The chemical problem at this site was to satisfy a mixed surface with one small fold: a strand edge offering backbone hydrogen bonds, and loops presenting greasy side chains among polar and charged groups. The target was a PAS domain-containing protein from Acetobacteraceae, and the binder an 88-residue miniprotein. All structures and binding effects described here were computed, and none was measured.

Target sequence: MTWLPYQRPSSLRALLRTPVLRNLHEAWSGFGSAWHLPTVDQMDAGAPDWDELSLAEVVRHQGSPAFRLVRVGAALSQRAGRPLLEEWIGAAPPHPAEDPLGGAAYAYGRCLATAKPSHEYGHFDFGDGPPLLFERLLLPLGQGLTPTHILCGAVFSGAP

Starting binder: GFRFYIEPYNDDDSSSALERLREALRKVELGEMKPVELIENEEIVSALIEVGSTASKETKKQIIEAAKNMGVDPEIIKKVANILFNAR

A model of the two together, with the target as the first chain:
Amino acid sequence: MTWLPYQRPSSLRALLRTPVLRNLHEAWSGFGSAWHLPTVDQMDAGAPDWDELSLAEVVRHQGSPAFRLVRVGAALSQRAGRPLLEEWIGAAPPHPAEDPLGGAAYAYGRCLATAKPSHEYGHFDFGDGPPLLFERLLLPLGQGLTPTHILCGAVFSGAP
Amino acid sequence: GFRFYIEPYNDDDSSSALERLREALRKVELGEMKPVELIENEEIVSALIEVGSTASKETKKQIIEAAKNMGVDPEIIKKVANILFNAR
Repeated sequence: MTWLPYQRPSSLRALLRTPVLRNLHEAWSGFGSAWHLPTVDQMDAGAPDWDELSLAEVVRHQGSPAFRLVRVGAALSQRAGRPLLEEWIGAAPPHPAEDPLGGAAYAYGRCLATAKPSHEYGHFDFGDGPPLLFERLLLPLGQGLTPTHILCGAVFSGAP
Repeated sequence: GFRFYIEPYNDDDSSSALERLREALRKVELGEMKPVELIENEEIVSALIEVGSTASKETKKQIIEAAKNMGVDPEIIKKVANILFNAR
């Protein structure tokens, strides 16, 4: 189903389609606010199943942010066909043509810059099969107002 | 591979007074701006006044608590609180 402008929801809660991501967002909202980000420990202690989650550490190198995957759920690594752990999103010096998810670096960078959740819903092509519908939620985690990590929930399904 | 998104959502209102204040406090937290700017910078004071007249008491308390948690000088916090709670 394709969103049309005249029916656009006004809140992230209304846009979230899968229960896993709705629950993740509710947990995040329960531990913090726009003025006090949840910590990694809080999200881990309140944890749902990490199978569809991944955690990136924000690393600054010469003023440029990069994102290193420090925890990866089994479902994502299984779909990627490789472990993904310790891989980089948006790291300098990655060449743009070597970003297989195209635009993931932008989403992570925007989540860092705004210190707010972001949400994407679209299609992802893993190779020989038809594109899968995916929904992704990025949640900033840290101390105070400054993100130190980005928590990602990503759910894939076979049909739009 | 590709990523075509049907409806991306980012809660991105960088023009709002709340967002300007959040950005200022983040800069203070990172050491990119001196805390005294919160009460001397005309754009930030204007955002404080607007937040003071439009935001809930709970939001104002959260803002003050954020400034306290990042170690802002108590005299600066007192002046910020005066602006937030006495906006006219």

Initially, the binder's first strand paired with the target around Tyr121, its first helix ran from target Trp35 to Leu145 and Thr146, and its fourth helix also touched Trp35. Each design was compared with the parent, the best so far. Changed residues always belong to the binder, and their contact partners to the target.

The first design combined Tyr5→Lys and Tyr9→Ser. Tyr5 had rested against Glu120, while Tyr9 touched Ser11, Leu12 and Leu15 and paired its backbone with His119. Predicted binding was weaker, and the binder could not be placed reliably. Losing two aromatic rings may have removed useful contact surface.

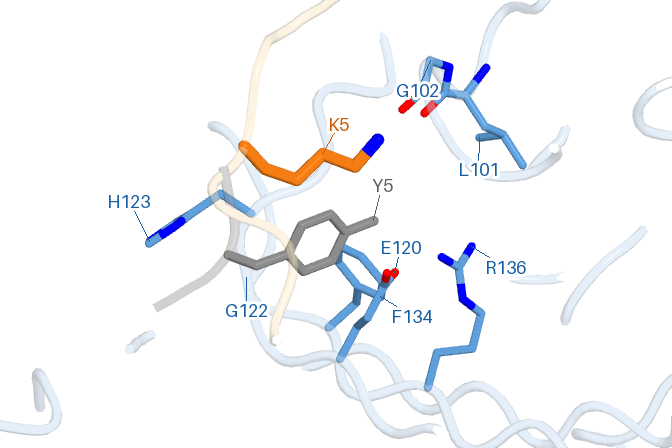
Tyr5→Lys near target Glu120, Gly122 and Arg136, with the old side chain gray, the new one orange and target residues blue. Here and below, any dashes link polar atoms that lie close in one sampled model; the text counts only contacts that most of the models share.

Thr59→Trp and Gln62→Arg replaced residues that respectively grazed and leaned on Trp35. The modelled interface deteriorated sharply, leaving no trustworthy arrangement. Two larger side chains may have crowded the indole ring.

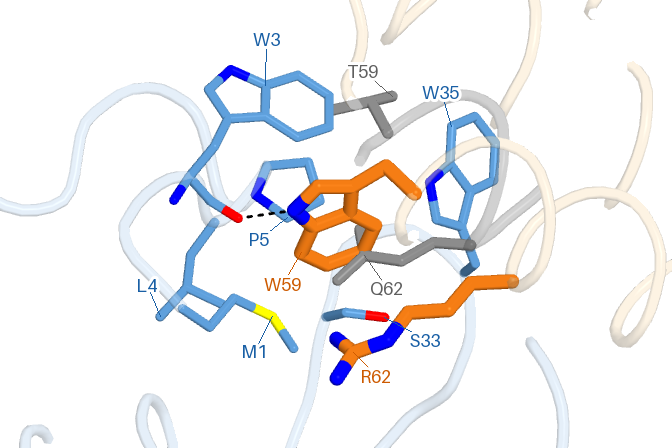
Thr59→Trp and Gln62→Arg beside target Ser33 and Trp35.

Next came Pro8→Lys and Glu23→Val. Pro8 had brushed His119, and Glu23 had no lasting partner. This design came out ahead in the prediction and became the parent. Lys8 lay against Glu120, and the binder shifted, bringing its strand to Phe124, Asp125 and Phe126. Either the complementary charge or the repositioning could have helped.

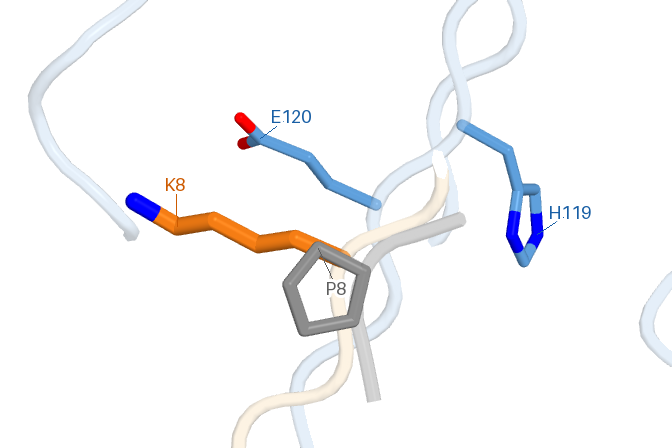
Pro8→Lys near target His119 and Glu120.

Leu18→Arg altered a contact with Trp35, while Ser53→Arg lay outside the interface. The pair was computed to be favorable and was carried forward. Arg18 only skimmed Trp35, and the strand rearranged, with binder Gly1 bonding to Asp125 and binder Phe2 meeting Glu120 and Tyr121. Neither arginine's contacts explained the gain.

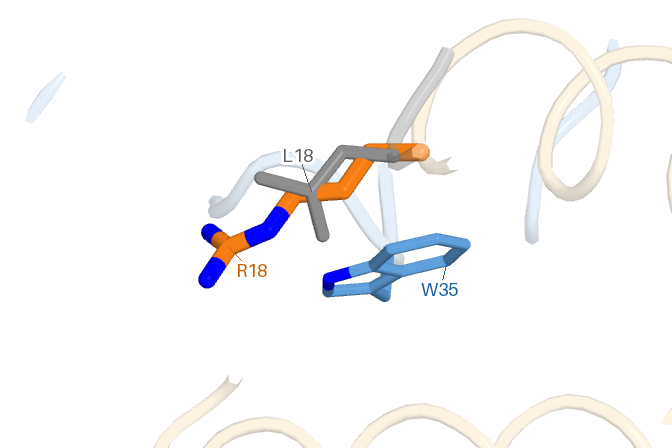
Leu18→Arg beside target Trp35.

Gly1→Leu was paired with Leu25→Trp. Gly1 had bonded to the Asp125 backbone, and Leu25 bridged Trp35 and Leu145. The result fell behind in the prediction. Trp25 kept both partners, but the Asp125 bond and several contacts of binder Phe2 disappeared. The bulkier ring may have disturbed the fit.

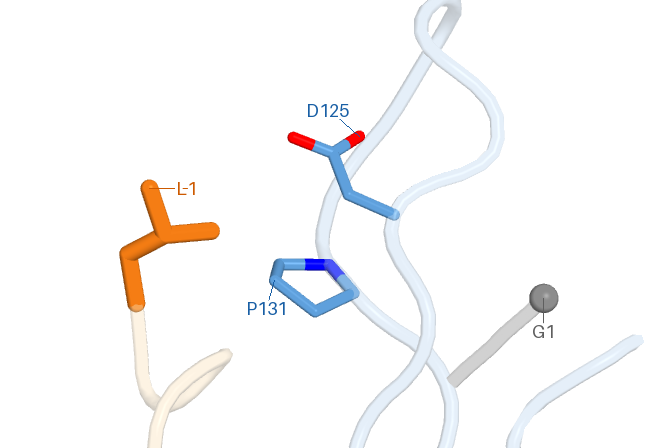
Gly1→Leu near target Asp125 and Pro131.

Arg22→Tyr came with Ala66→Met. Arg22 had lain against Trp35 and hydrogen-bonded to the backbones of Ala34 and Ala115; Ala66 scarcely reached Trp35. Predicted binding was much weaker, with no dependable placement. Tyrosine cannot reproduce arginine's array of donors, and methionine may have added crowding.

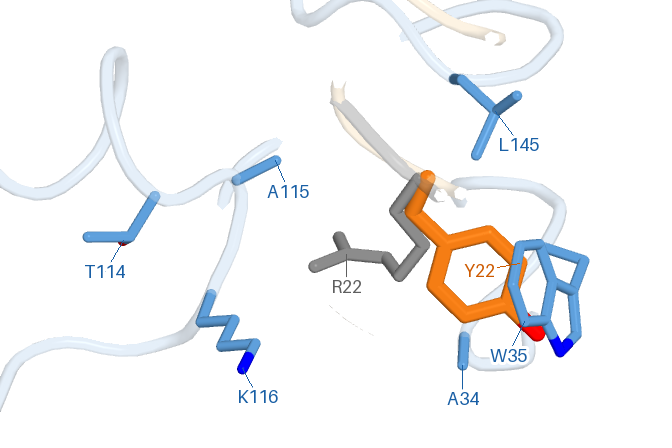
Arg22→Tyr among target Ala34, Trp35, Ala115 and Lys116.

Leu21→His and Glu29→Lys followed. Leu21 had touched Trp35, while Glu29 bonded to Thr146 and the backbone of Leu145 and Thr146. These changes were computed to be strongly unfavorable, and the binding mode became uncertain. Lysine cannot accept those hydrogen bonds, and histidine probably suited the greasy contact less well.

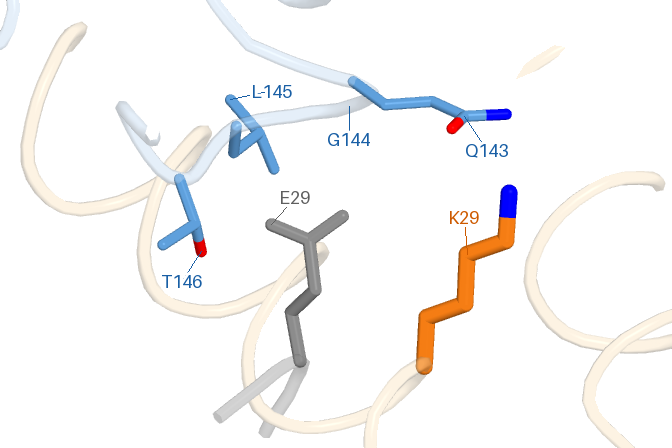
Glu29→Lys at target Gly144, Leu145 and Thr146.

Arg22→Met and Glu29→Ile made both of those backbone-binding residues nonpolar. The design came out far behind in the prediction, without a convincing docked structure. Hydrophobic bulk apparently could not replace their hydrogen bonds, although the two effects were not separable.

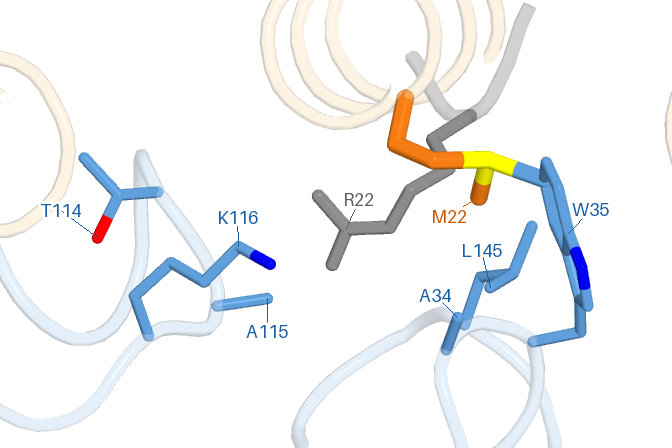
Arg22→Met among target Ala34, Trp35 and Ala115.

Thr59→Glu and Gln62→Glu returned to the fourth helix's light and firmer contacts with Trp35. The modelled interface improved, giving a new parent. Both glutamates lay against the ring, with Glu59 hydrogen-bonding to Trp35 and Glu62 to Ser33. Carboxylates plausibly suited the indole NH and serine hydroxyl at this rim.

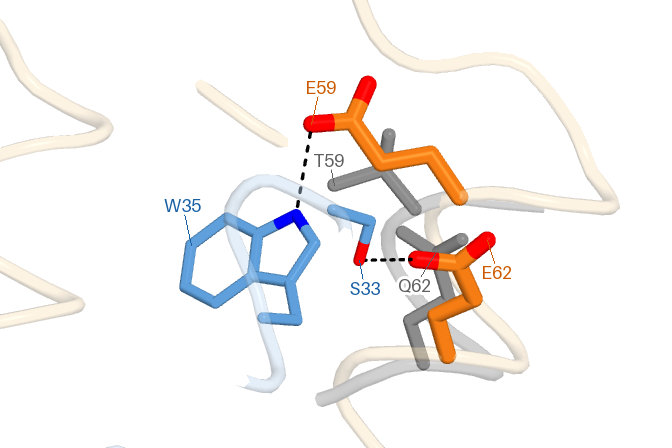
Thr59→Glu and Gln62→Glu beside target Ser33 and Trp35.

Gly1→Ser and Glu62→Gln involved the residues bonded to Asp125 and Ser33. The pair was predicted to be harmless, and the parent stayed. Both bonds vanished, though Gln62 still touched Trp35. This suggested that Glu59 had supplied more of the preceding gain.

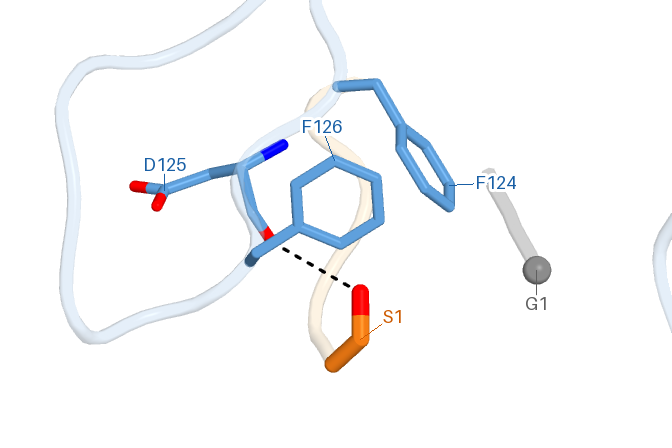
Gly1→Ser near target Phe124, Asp125 and Phe126.

Glu65→Gln and Pro74→Glu changed two residues with no persistent target contact. Predicted binding was essentially unchanged, so neither was kept. Their replacements also stayed clear of the target, which probably explains the indifference.

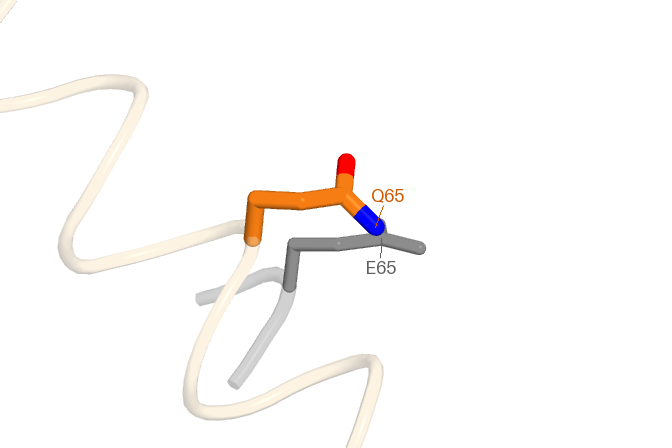
Glu65→Gln, with no target residue near enough to draw.

Another design joined Gly1→Ser, at the Asp125 contact, with Lys8→Pro, where lysine now only brushed Tyr106, His119 and Glu120. The prediction was level with the parent, which remained. The binder shifted and lost backbone bonds to Tyr121, His123 and Asp125. Lys8 therefore seemed dispensable by this stage.

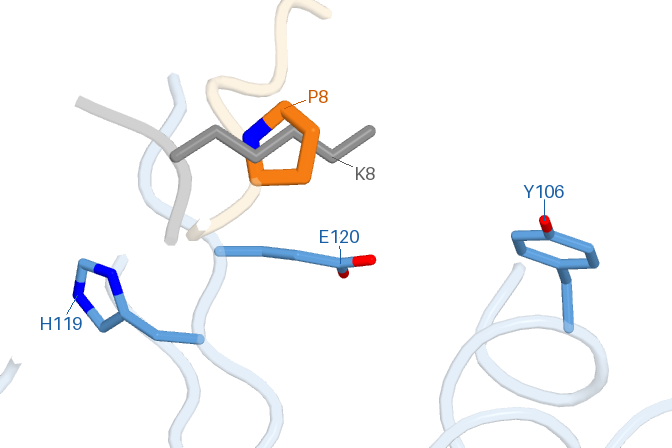
Lys8→Pro near target Tyr106, His119 and Glu120.

Leu25→Lys and Ile63→Trp replaced two aliphatic neighbors of Trp35, the former also touching Leu145. They were predicted to be very harmful, and no reliable complex emerged. A charge within the greasy patch, an oversized ring, or both could have been responsible.

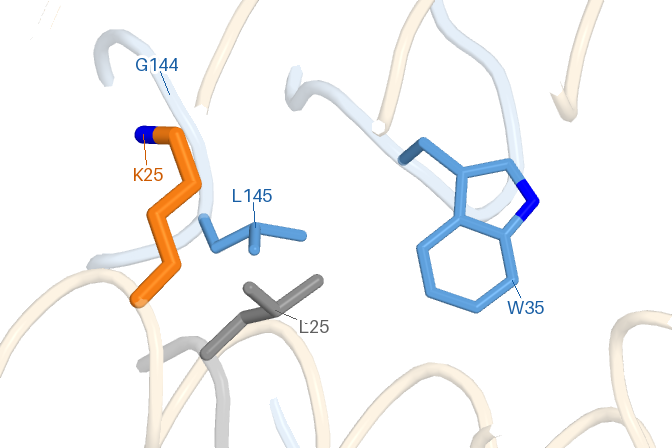
Leu25→Lys near target Trp35 and Leu145.

Gly1→Met accompanied Glu7→Thr. Gly1 had bonded to Asp125, while Glu7 formed a salt bridge with Arg17 and backbone bonds with Tyr121. The pair was computed to be neutral and was not retained. Thr7 kept the backbone pairing, and Met1 met Phe124 and Phe126, perhaps offsetting the lost salt bridge.

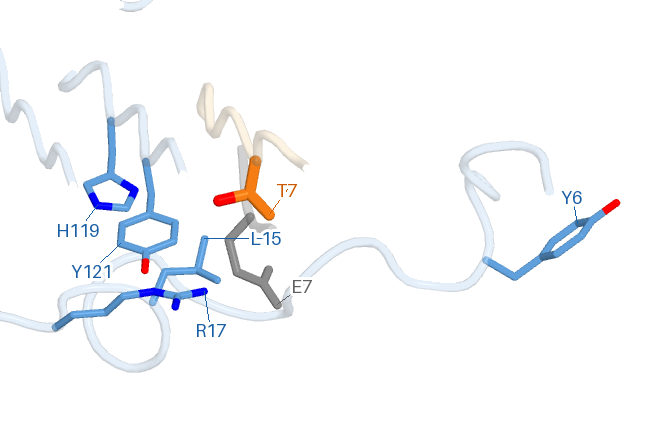
Glu7→Thr near target Arg17, His119 and Tyr121.

Glu7→Tyr and Glu62→Leu exchanged the carboxylates that engaged Arg17 and Ser33. The modelled interface held steady, as did the choice of parent. Tyr7 kept its backbone pairing and lay against Tyr121, while Leu62 covered Trp35. Neither carboxylate appeared essential.

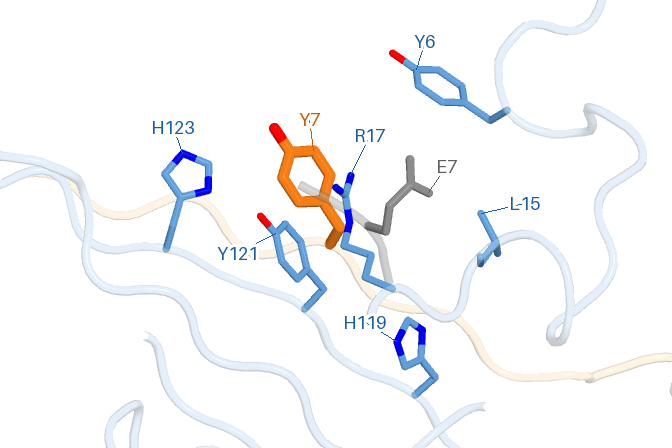
Glu7→Tyr near target Arg17 and Tyr121.

Phe4→Tyr was combined with Glu29→Asn. Phe4 had paired with the His123 backbone, and Glu29 gripped the Gly144–Thr146 loop. Predicted binding weakened. Tyr4 preserved its pairing, but Asn29 retained only a bond to Thr146. The shorter, neutral side chain probably could not engage the loop's backbone as well.

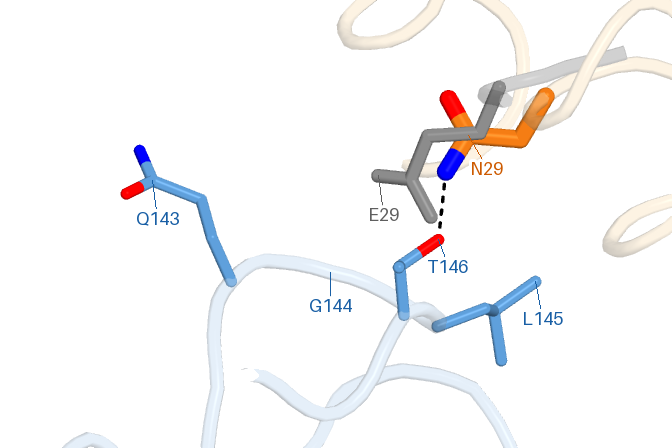
Glu29→Asn at target Gly144, Leu145 and Thr146.

Arg20→Ser changed a residue without a regular partner, and Leu30→Glu one that rested on Thr146. Together they were predicted to be helpful, and this design became the parent. Glu30 still touched Thr146, while binder Arg22 and Arg26 gained bonds to the backbones of Ala115 and Leu112, though other contacts were lost. The helix may have seated better, but the cause was unclear.

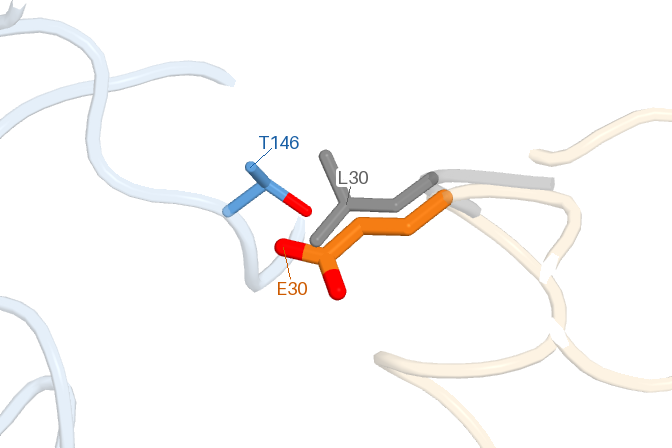
Leu30→Glu beside target Thr146.

Glu29→Ala and Glu62→Gly truncated the side chains bonded to the Thr146 loop and Ser33. The modelled interface deteriorated markedly. The small replacements hardly reached Thr146 and Trp35, and a new bond from binder Glu30 to Thr146 did not compensate. Losing Glu29's hydrogen bonds likely mattered, although glycine could also have loosened the fourth helix.

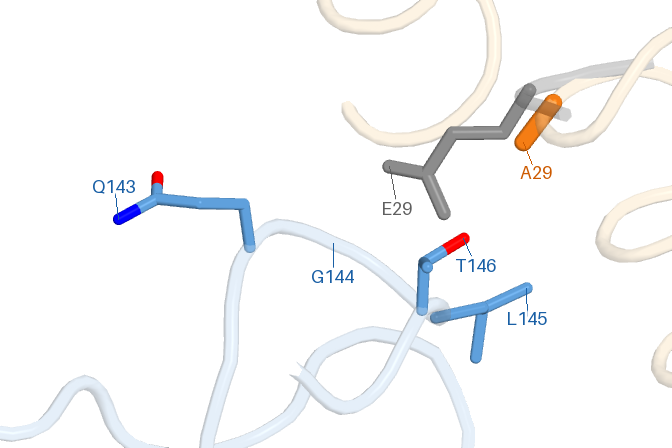
Glu29→Ala at target Gly144, Leu145 and Thr146.

The best design overall carried Pro8→Lys, Leu18→Arg, Arg20→Ser, Glu23→Val, Leu30→Glu, Ser53→Arg, Thr59→Glu and Gln62→Glu. Its interface was modelled with confidence, and its predicted binding was far stronger than that of the start.

Final binder: GFRFYIEKYNDDDSSSARESLRVALRKVEEGEMKPVELIENEEIVSALIEVGRTASKEEKKEIIEAAKNMGVDPEIIKKVANILFNAR

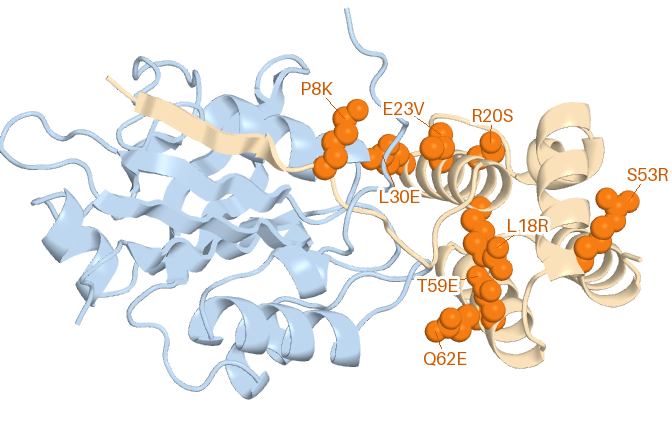
The final complex, with the target pale blue, the binder pale orange and side chains that differ from the start as orange spheres.

The predictions favored a binder that surrounded target Trp35 and Leu145 with moderately sized aliphatic residues, notably Leu21, Leu25 and Ile63, and bordered them with hydrogen bonds. On the binder, they favored arginine at 22, donating to the Ala34 and Ala115 backbone, and glutamate at 29, accepting from the Leu145–Thr146 loop. Every design replacing either fell behind, although each carried a second change. Glutamate at 59 suited the edge of Trp35, while position 62 accepted glutamate, glutamine or leucine.

Along target Tyr121 and His123, the predictions favored a paired strand but tolerated varied side chains at binder positions 1, 7 and 8. They argued against removing Tyr5 and Tyr9 together, crowding Trp35 with additional large rings, placing charge at position 25, or giving up the hydrogen bonds to the target's loop backbones.